Student: One residue stands out at this site: an arginine on a strand of the target, within reach of the binder's CDR3. The target is the putative regulatory protein EV215_1929, from bacteria, and the binder is a nanobody. Both chains are numbered sequentially, not by an antibody scheme.
Target: MGVIRIGFGNIAMKNRIIAIVSPDTAPSKRLKERAKNENLLIDATNGKKTRALIITDSNHVIMSAINPETLLGRIEKGEK
Starting binder: EVQLVESGGGLVQAGGSLRLSCVASGITVEDSILAWYRQPPGNERDWVATIEDEQLIYADSVKGRFTVSRDNAKNTLYLQMNSLEPEDTATYYCWDEMNGIWGQGTLVTVSS

Predicted complex (target, then binder):
Amino acid sequence: MGVIRIGFGNIAMKNRIIAIVSPDTAPSKRLKERAKNENLLIDATNGKKTRALIITDSNHVIMSAINPETLLGRIEKGEK
Amino acid sequence: EVQLVESGGGLVQAGGSLRLSCVASGITVEDSILAWYRQPPGNERDWVATIEDEQLIYADSVKGRFTVSRDNAKNTLYLQMNSLEPEDTATYYCWDEMNGIWGQGTLVTVSS
């Protein structure tokens, strides 16, 4: 069972991730707002700027302060 | 503007030690998630270690031999490398996991 670190002691289940998207686009902001309104938004940023939105197969959206390139490396290369 | 500047690389005999430095500007190392990566000649960059708050996380290949630390007053991240092996030969990079910024790299060559 694979996990990845998403910052500040938080971890995500690798096999439950559908996509990692930029938080800066209008579609992404609408997705985040919908997740918030449905109590499906998870804030893993520790108060730092959101740099990635992690979308899960349960329709949760996880906010991470980790750059998407770093998260990609953890997924592709099995980095801890 | 965020900048990371590595130094301390060089030629060292197998079994030897070397300490690398990464001087940061535009960020505070204490408040950052920072990592060391390395790129062996002709290969992809490989993750070496990450420091996040008080947590130190190491790749299996370097556990027990490499130690990450920081000096907050100098805004500097360190990589202490002991018991070096020829397989540790690489260009070593400092990486800001949050901002996605690489340093320029410093070359470490470990000879037999």
What surrounds that arginine?

Tutor: It is R51 of the target, and the binder's N99 and M98 both contact it. The structures and the binding outcomes we discuss come from a structure prediction model, not from laboratory measurement. Much of the target's surface here is basic: R5, R74, K77 and K80 join R51. Around F8, A65 and I66 it is more apolar. The binder brings several acids, including E44, D60 and E97. Each mutant is compared with the incumbent, the best design so far, which at first is the starting binder.

Student: Begin at that arginine, then. N99, in CDR3, hydrogen-bonds to the target's R51. What does N99Y do?

Tutor: The mutant ranks far worse, so the incumbent stays. The model finds no reliable position for Y99. A likely reason is size: tyrosine is much bulkier than asparagine.

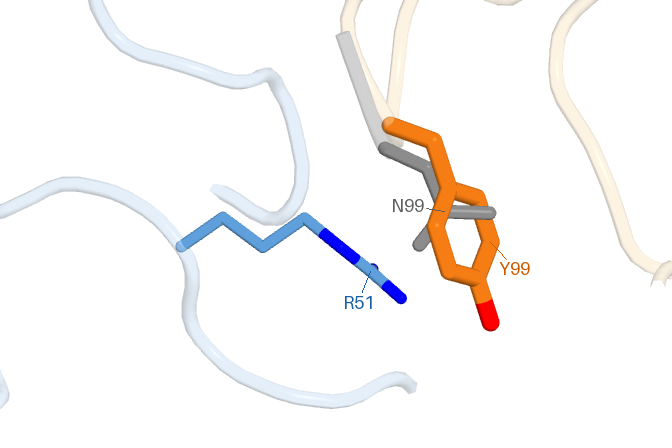
Close-up of N99Y beside the target's R51, with the old side chain in gray, the new one in orange and the target's residues in blue. The close-ups each come from a single predicted structure, whose polar contacts are dashed; some don't hold up in repeat predictions, and the text doesn't count them.

Student: Next is D31E/E97P. D31, in CDR1, only grazes the target's K48. E97, in CDR3, pairs backbone to backbone with N67, makes a backbone hydrogen bond to T70 and also touches it, and forms a salt bridge with R74.

Tutor: Predicted affinity is far lower, and the incumbent is unchanged. Neither new residue is placed with confidence. Proline has no charge to offer R74, which may matter, but the two mutations are not separated.

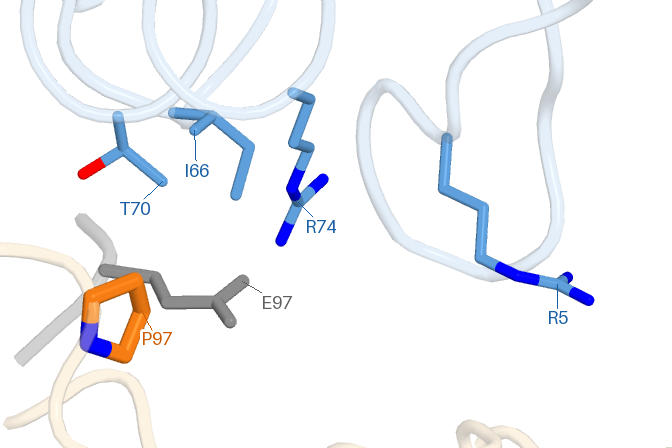
Close-up of E97P with the target's R5, I66, T70 and R74.

Student: What about M98G/N99D? M98 lies against the target's R51 and A65, with backbone hydrogen bonds to R51 and N67. N99 is the residue that hydrogen-bonds to R51.

Tutor: This one ranks worse, and the incumbent holds. The modelled positions of G98 and D99 are both uncertain. Glycine has no side chain to cover A65, which could be the cost, though the pair can't be untangled.

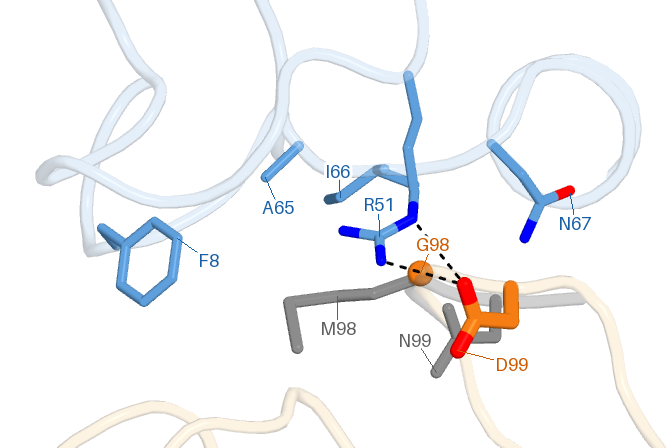
Close-up of M98G/N99D with the target's F8, R51, A65, I66 and N67.

Student: Now E52Q/M98Q. E52, in CDR2, touches the target's G7 and F8, and its side chain hydrogen-bonds to the backbone of F8 and G9. M98 has the contacts you just heard.

Tutor: Far worse again in the ranking, so nothing is carried forward. The model is unsure of both glutamines. One mutation removes a negative charge near a basic surface and the other puts a polar group beside A65; either might hurt.

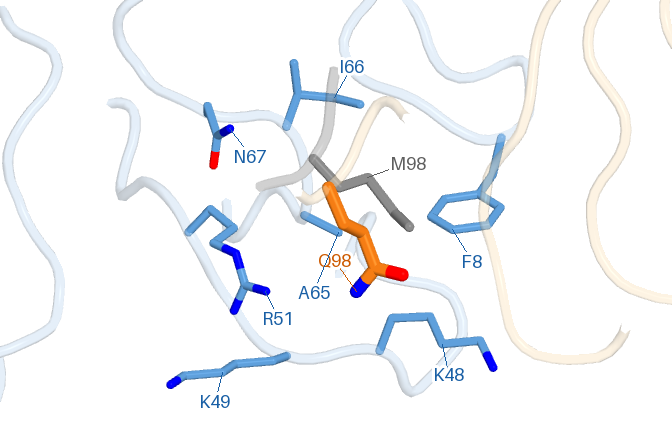
Close-up of M98Q with the target's F8, K48, K49, R51, A65, I66 and N67.

Student: D31W/T50M changes two residues at the margin. D31 has its slight contact with K48, and T50, in CDR2, has a similarly slight one with the target's R5.

Tutor: The mutant ranks far worse, and the incumbent remains. Neither W31 nor M50 gets a dependable position. Both are larger than what they replace, so crowding is possible, but the old contacts are too slight to explain so large a drop.

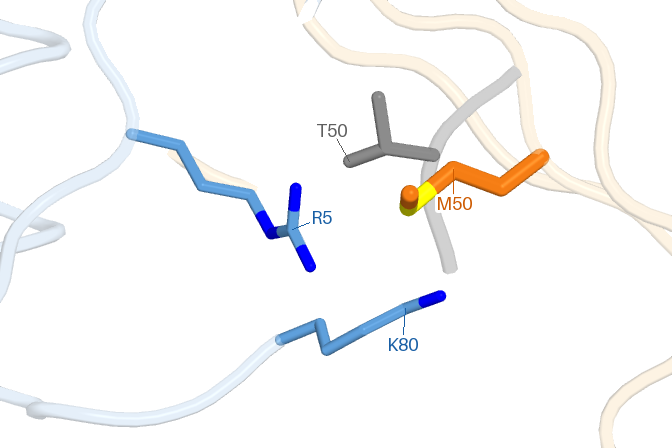
Close-up of T50M with the target's R5 and K80.

Student: Consider I33L/G100R. I33, in CDR1, sits against the target's F8, while G100, in CDR3, just brushes N67.

Tutor: Predicted affinity falls far below the incumbent's, which stays. Both new side chains are poorly resolved in the model. Arginine adds bulk and positive charge near a basic surface, a plausible problem, but leucine's share is unknown.

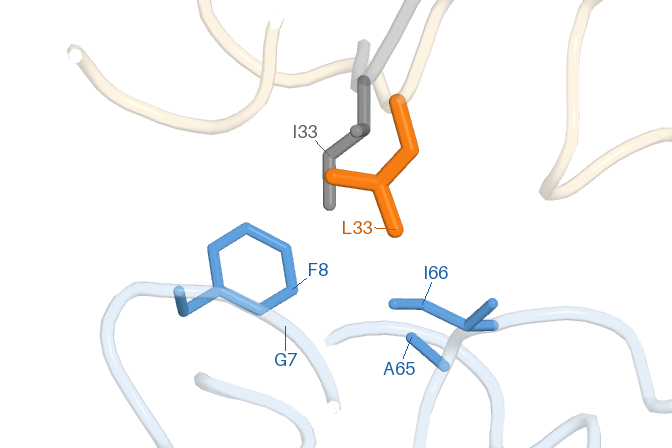
Close-up of I33L with the target's G7, F8, A65 and I66.

Student: T50S/I57L looks conservative. T50 has that faint contact with R5, and I57, also in CDR2, rests on R5 more firmly.

Tutor: It ranks worse, though not by the widest margin, and is not kept. L57 still rests on R5, S50 has no lasting contact with the target, and the binder's W47 loses its contact with the target's E79. Those losses are modest, and the contacts don't say which mutation matters.

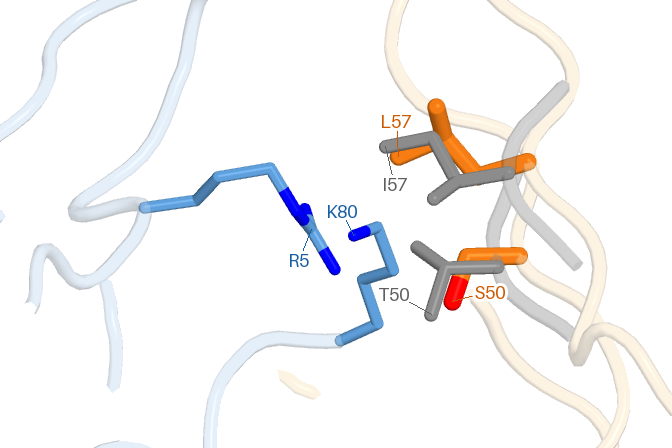
Close-up of T50S/I57L with the target's R5 and K80.

Student: M98E tests one position alone. M98 covers R51 and A65 of the target and has backbone hydrogen bonds to R51 and N67. Could an acid pair with R51?

Tutor: That is a fair guess, but the mutant ranks far worse and the incumbent stands. The model shows no trustworthy position for E98, let alone a salt bridge. Probably a charged group is poorly suited to the apolar surroundings near A65.

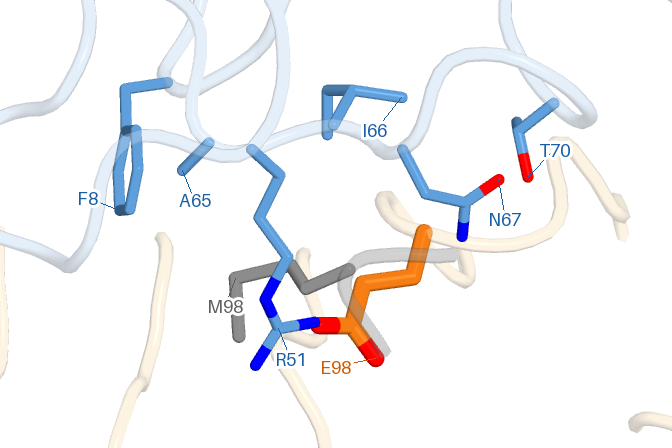
Close-up of M98E with the target's F8, R51, A65, I66, N67 and T70.

Student: And E97N/M98D? E97 holds N67, T70 and R74 of the target; M98 holds R51, A65 and N67.

Tutor: Far lower predicted affinity, and no change of incumbent. Both replacements are placed without confidence. Asparagine gives up the charge that faces R74, and aspartate puts one near A65, so each could contribute.

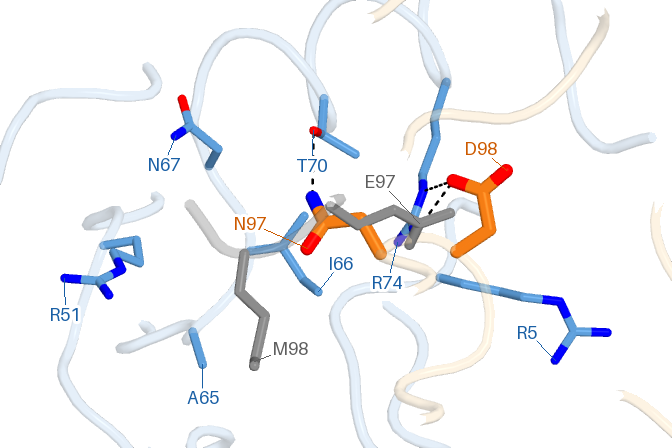
Close-up of E97N/M98D with the target's R5, R51, A65, I66, N67, T70 and R74.

Student: E52S is another single mutation. E52 touches G7 and F8, with side-chain hydrogen bonds to the backbone of F8 and G9.

Tutor: The mutant ranks far worse, so E52 is retained. S52 has no well-defined position in the model. Serine is shorter and uncharged, which likely costs the binder both reach and a negative charge.

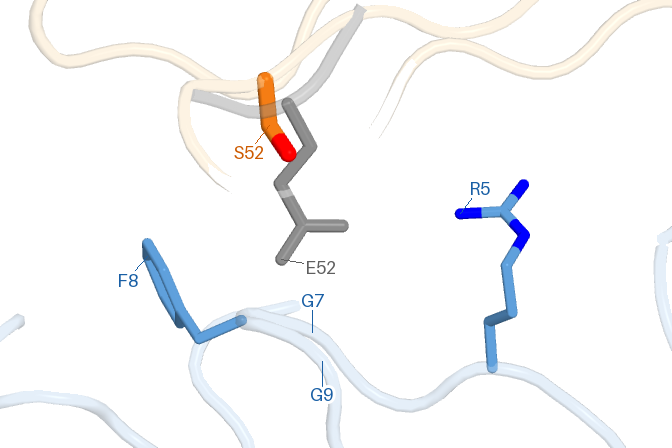
Close-up of E52S, laid onto the earlier design's pose, with the target's R5, G7, F8 and G9.

Student: Take D53S/N99D. D53, in CDR2, makes slight contact with the target's F8. N99 hydrogen-bonds to R51.

Tutor: This mutant ranks better and becomes the incumbent, carrying both mutations. S53 keeps the slight contact with F8, while D99 now forms a salt bridge with R51. Opposite charges offer a likely reason, although D53S is not tested separately.

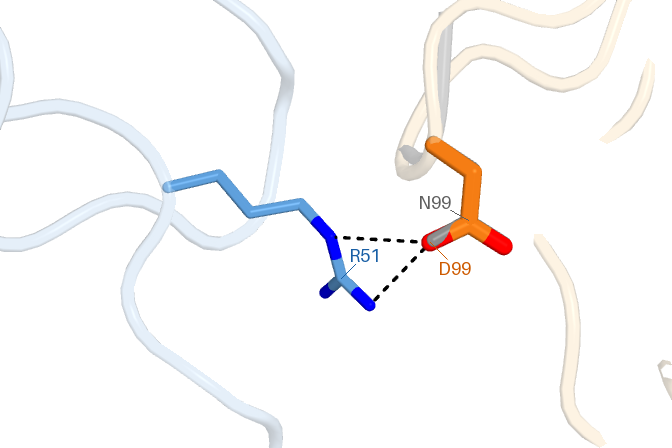
Close-up of N99D with the target's R51.

Student: On that new incumbent, try D31S/I33T. D31 still grazes K48, and I33 now lies against both F8 and I66 of the target.

Tutor: It ranks far worse, and the incumbent keeps its place. The model commits to no position for either S31 or T33. Threonine is more polar than isoleucine, which may suit F8 and I66 less well; the part played by D31S is unclear.

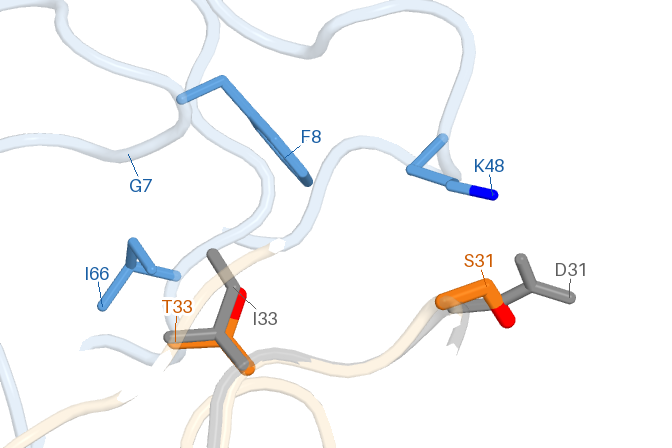
Close-up of D31S/I33T, laid onto the earlier design's pose, with the target's G7, F8, K48 and I66.

Student: I33F/I57V also changes CDR1 and CDR2 together. I33 touches F8 and I66, and I57 touches R5.

Tutor: Predicted affinity is higher, and both mutations join the incumbent. F33 reaches G7 as well as F8 and I66, and V57 now lies against K80. The binder's E52 gives up its contact with G7 and its hydrogen bonds to F8 and G9, but gains a salt bridge with R74. The larger aromatic ring at 33 may help cover the apolar patch, but the pair shares the credit.

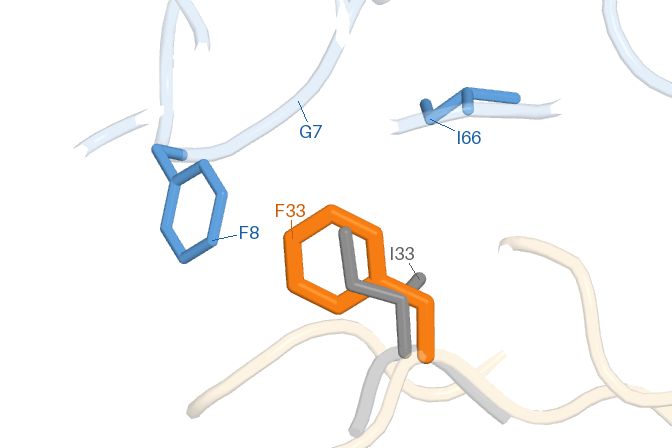
Close-up of I33F with the target's G7, F8 and I66.

Student: What happens with Q55Y/M98Y? Q55, in CDR2, has a marginal contact with R5. M98 now touches F8, R51 and A65, with a backbone hydrogen bond to R51.

Tutor: The mutant ranks far worse and is dropped. Neither tyrosine has a settled position in the model. At 98, the polar hydroxyl may be unwelcome, but Q55Y could equally be responsible.

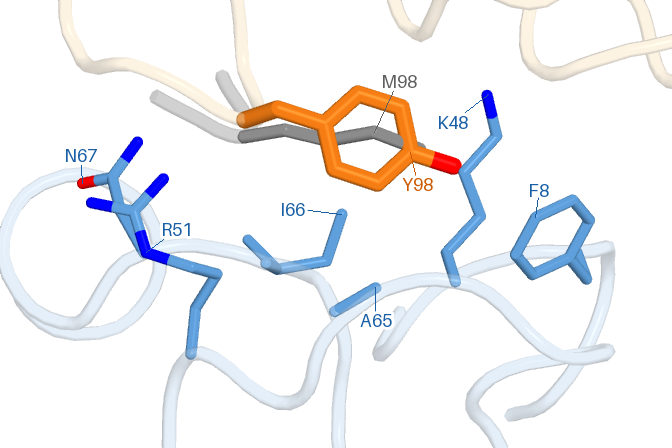
Close-up of M98Y with the target's F8, K48, R51, A65, I66 and N67.

Student: M98W, then, on its own. The old methionine has the same contacts with F8, R51 and A65.

Tutor: Predicted affinity is far lower, so M98 stays. W98 can't be located with any certainty. Tryptophan is much larger than methionine, and size is the likeliest objection.

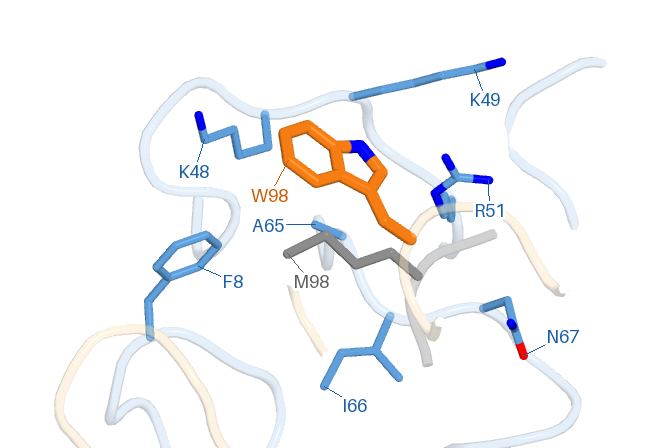
Close-up of M98W with the target's F8, K48, K49, R51, A65, I66 and N67.

Student: And M98F, at the same place and with the same starting contacts?

Tutor: It ranks better and is the new incumbent. F98 keeps the backbone hydrogen bond to R51 and the contacts with R51 and A65, but not the one with F8. Nearby, the binder's D96 gains a backbone hydrogen bond to N67. Phenylalanine is apolar, without tyrosine's hydroxyl or tryptophan's extra bulk, which probably suits this spot.

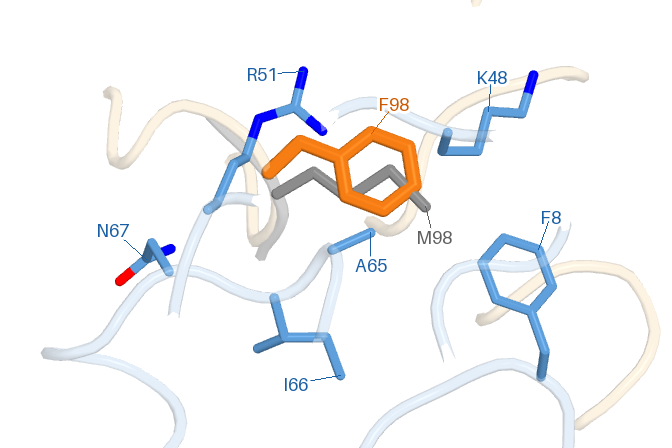
Close-up of M98F with the target's F8, K48, R51, A65, I66 and N67.

Student: Q55H/G100S: Q55 lightly meets R5 and G9, and G100 lightly meets N67.

Tutor: The mutant ranks far worse, and the incumbent stays. Yet H55 rests on R5, and S100 contacts N67 and hydrogen-bonds to it. The contacts look richer, so they don't explain the result.

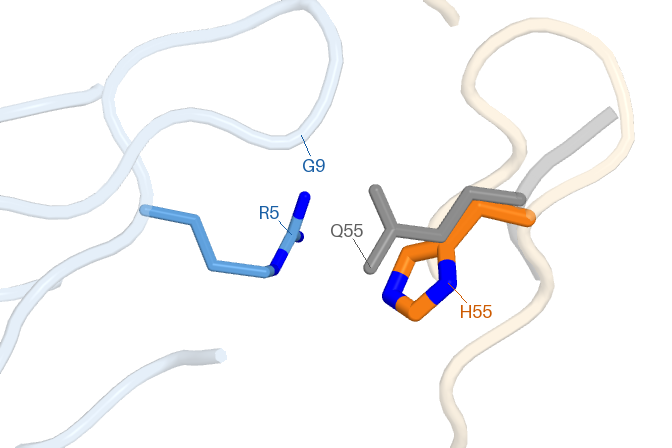
Close-up of Q55H with the target's R5 and G9.

Student: Which design is best overall, and what does this target want from a binder?

Tutor: The best is the incumbent carrying I33F, D53S, I57V, M98F and N99D, which ranks far better than the starting binder.
Final binder: EVQLVESGGGLVQAGGSLRLSCVASGITVEDSFLAWYRQPPGNERDWVATIESEQLVYADSVKGRFTVSRDNAKNTLYLQMNSLEPEDTATYYCWDEFDGIWGQGTLVTVSS

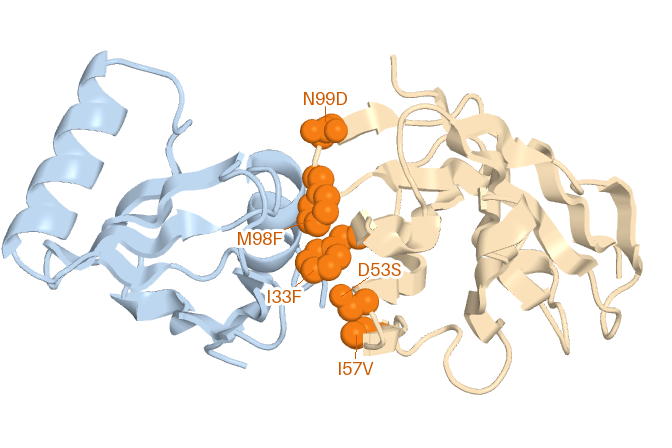
The whole final complex, with the target in pale blue, the binder in pale orange and the side chains that differ from the start as orange spheres.

Tutor: The predictions favor acids facing the target's basic residues. In the final model, E52 bridges R5 and R74, E97 bridges R74, D99 bridges R51, E44 bridges K77 and D60 bridges K80. Keeping E52 has the firmest support, since serine alone ranks far worse there. E97 fares badly only in paired mutants, and D99 appears in one better pair and one worse pair, so those lessons are less certain.

Position 98 wants an apolar side chain of moderate size against R51 and A65. Phenylalanine does best; glutamate and tryptophan fail on their own, and the glycine, glutamine, aspartate and tyrosine mutants also rank lower, though each has a partner mutation. At 33, a large apolar ring over G7, F8 and I66 looks favorable, with valine at 57, but those two are tested only together.

What to avoid, on these predictions, is a polar or oversized residue at 98, a bulky one at 99, or the loss of the acid at 52. Changes at 31, 50, 55 and 100 appear only in lower-ranking pairs, so leaving them alone is the cautious choice, even where a new contact looks attractive.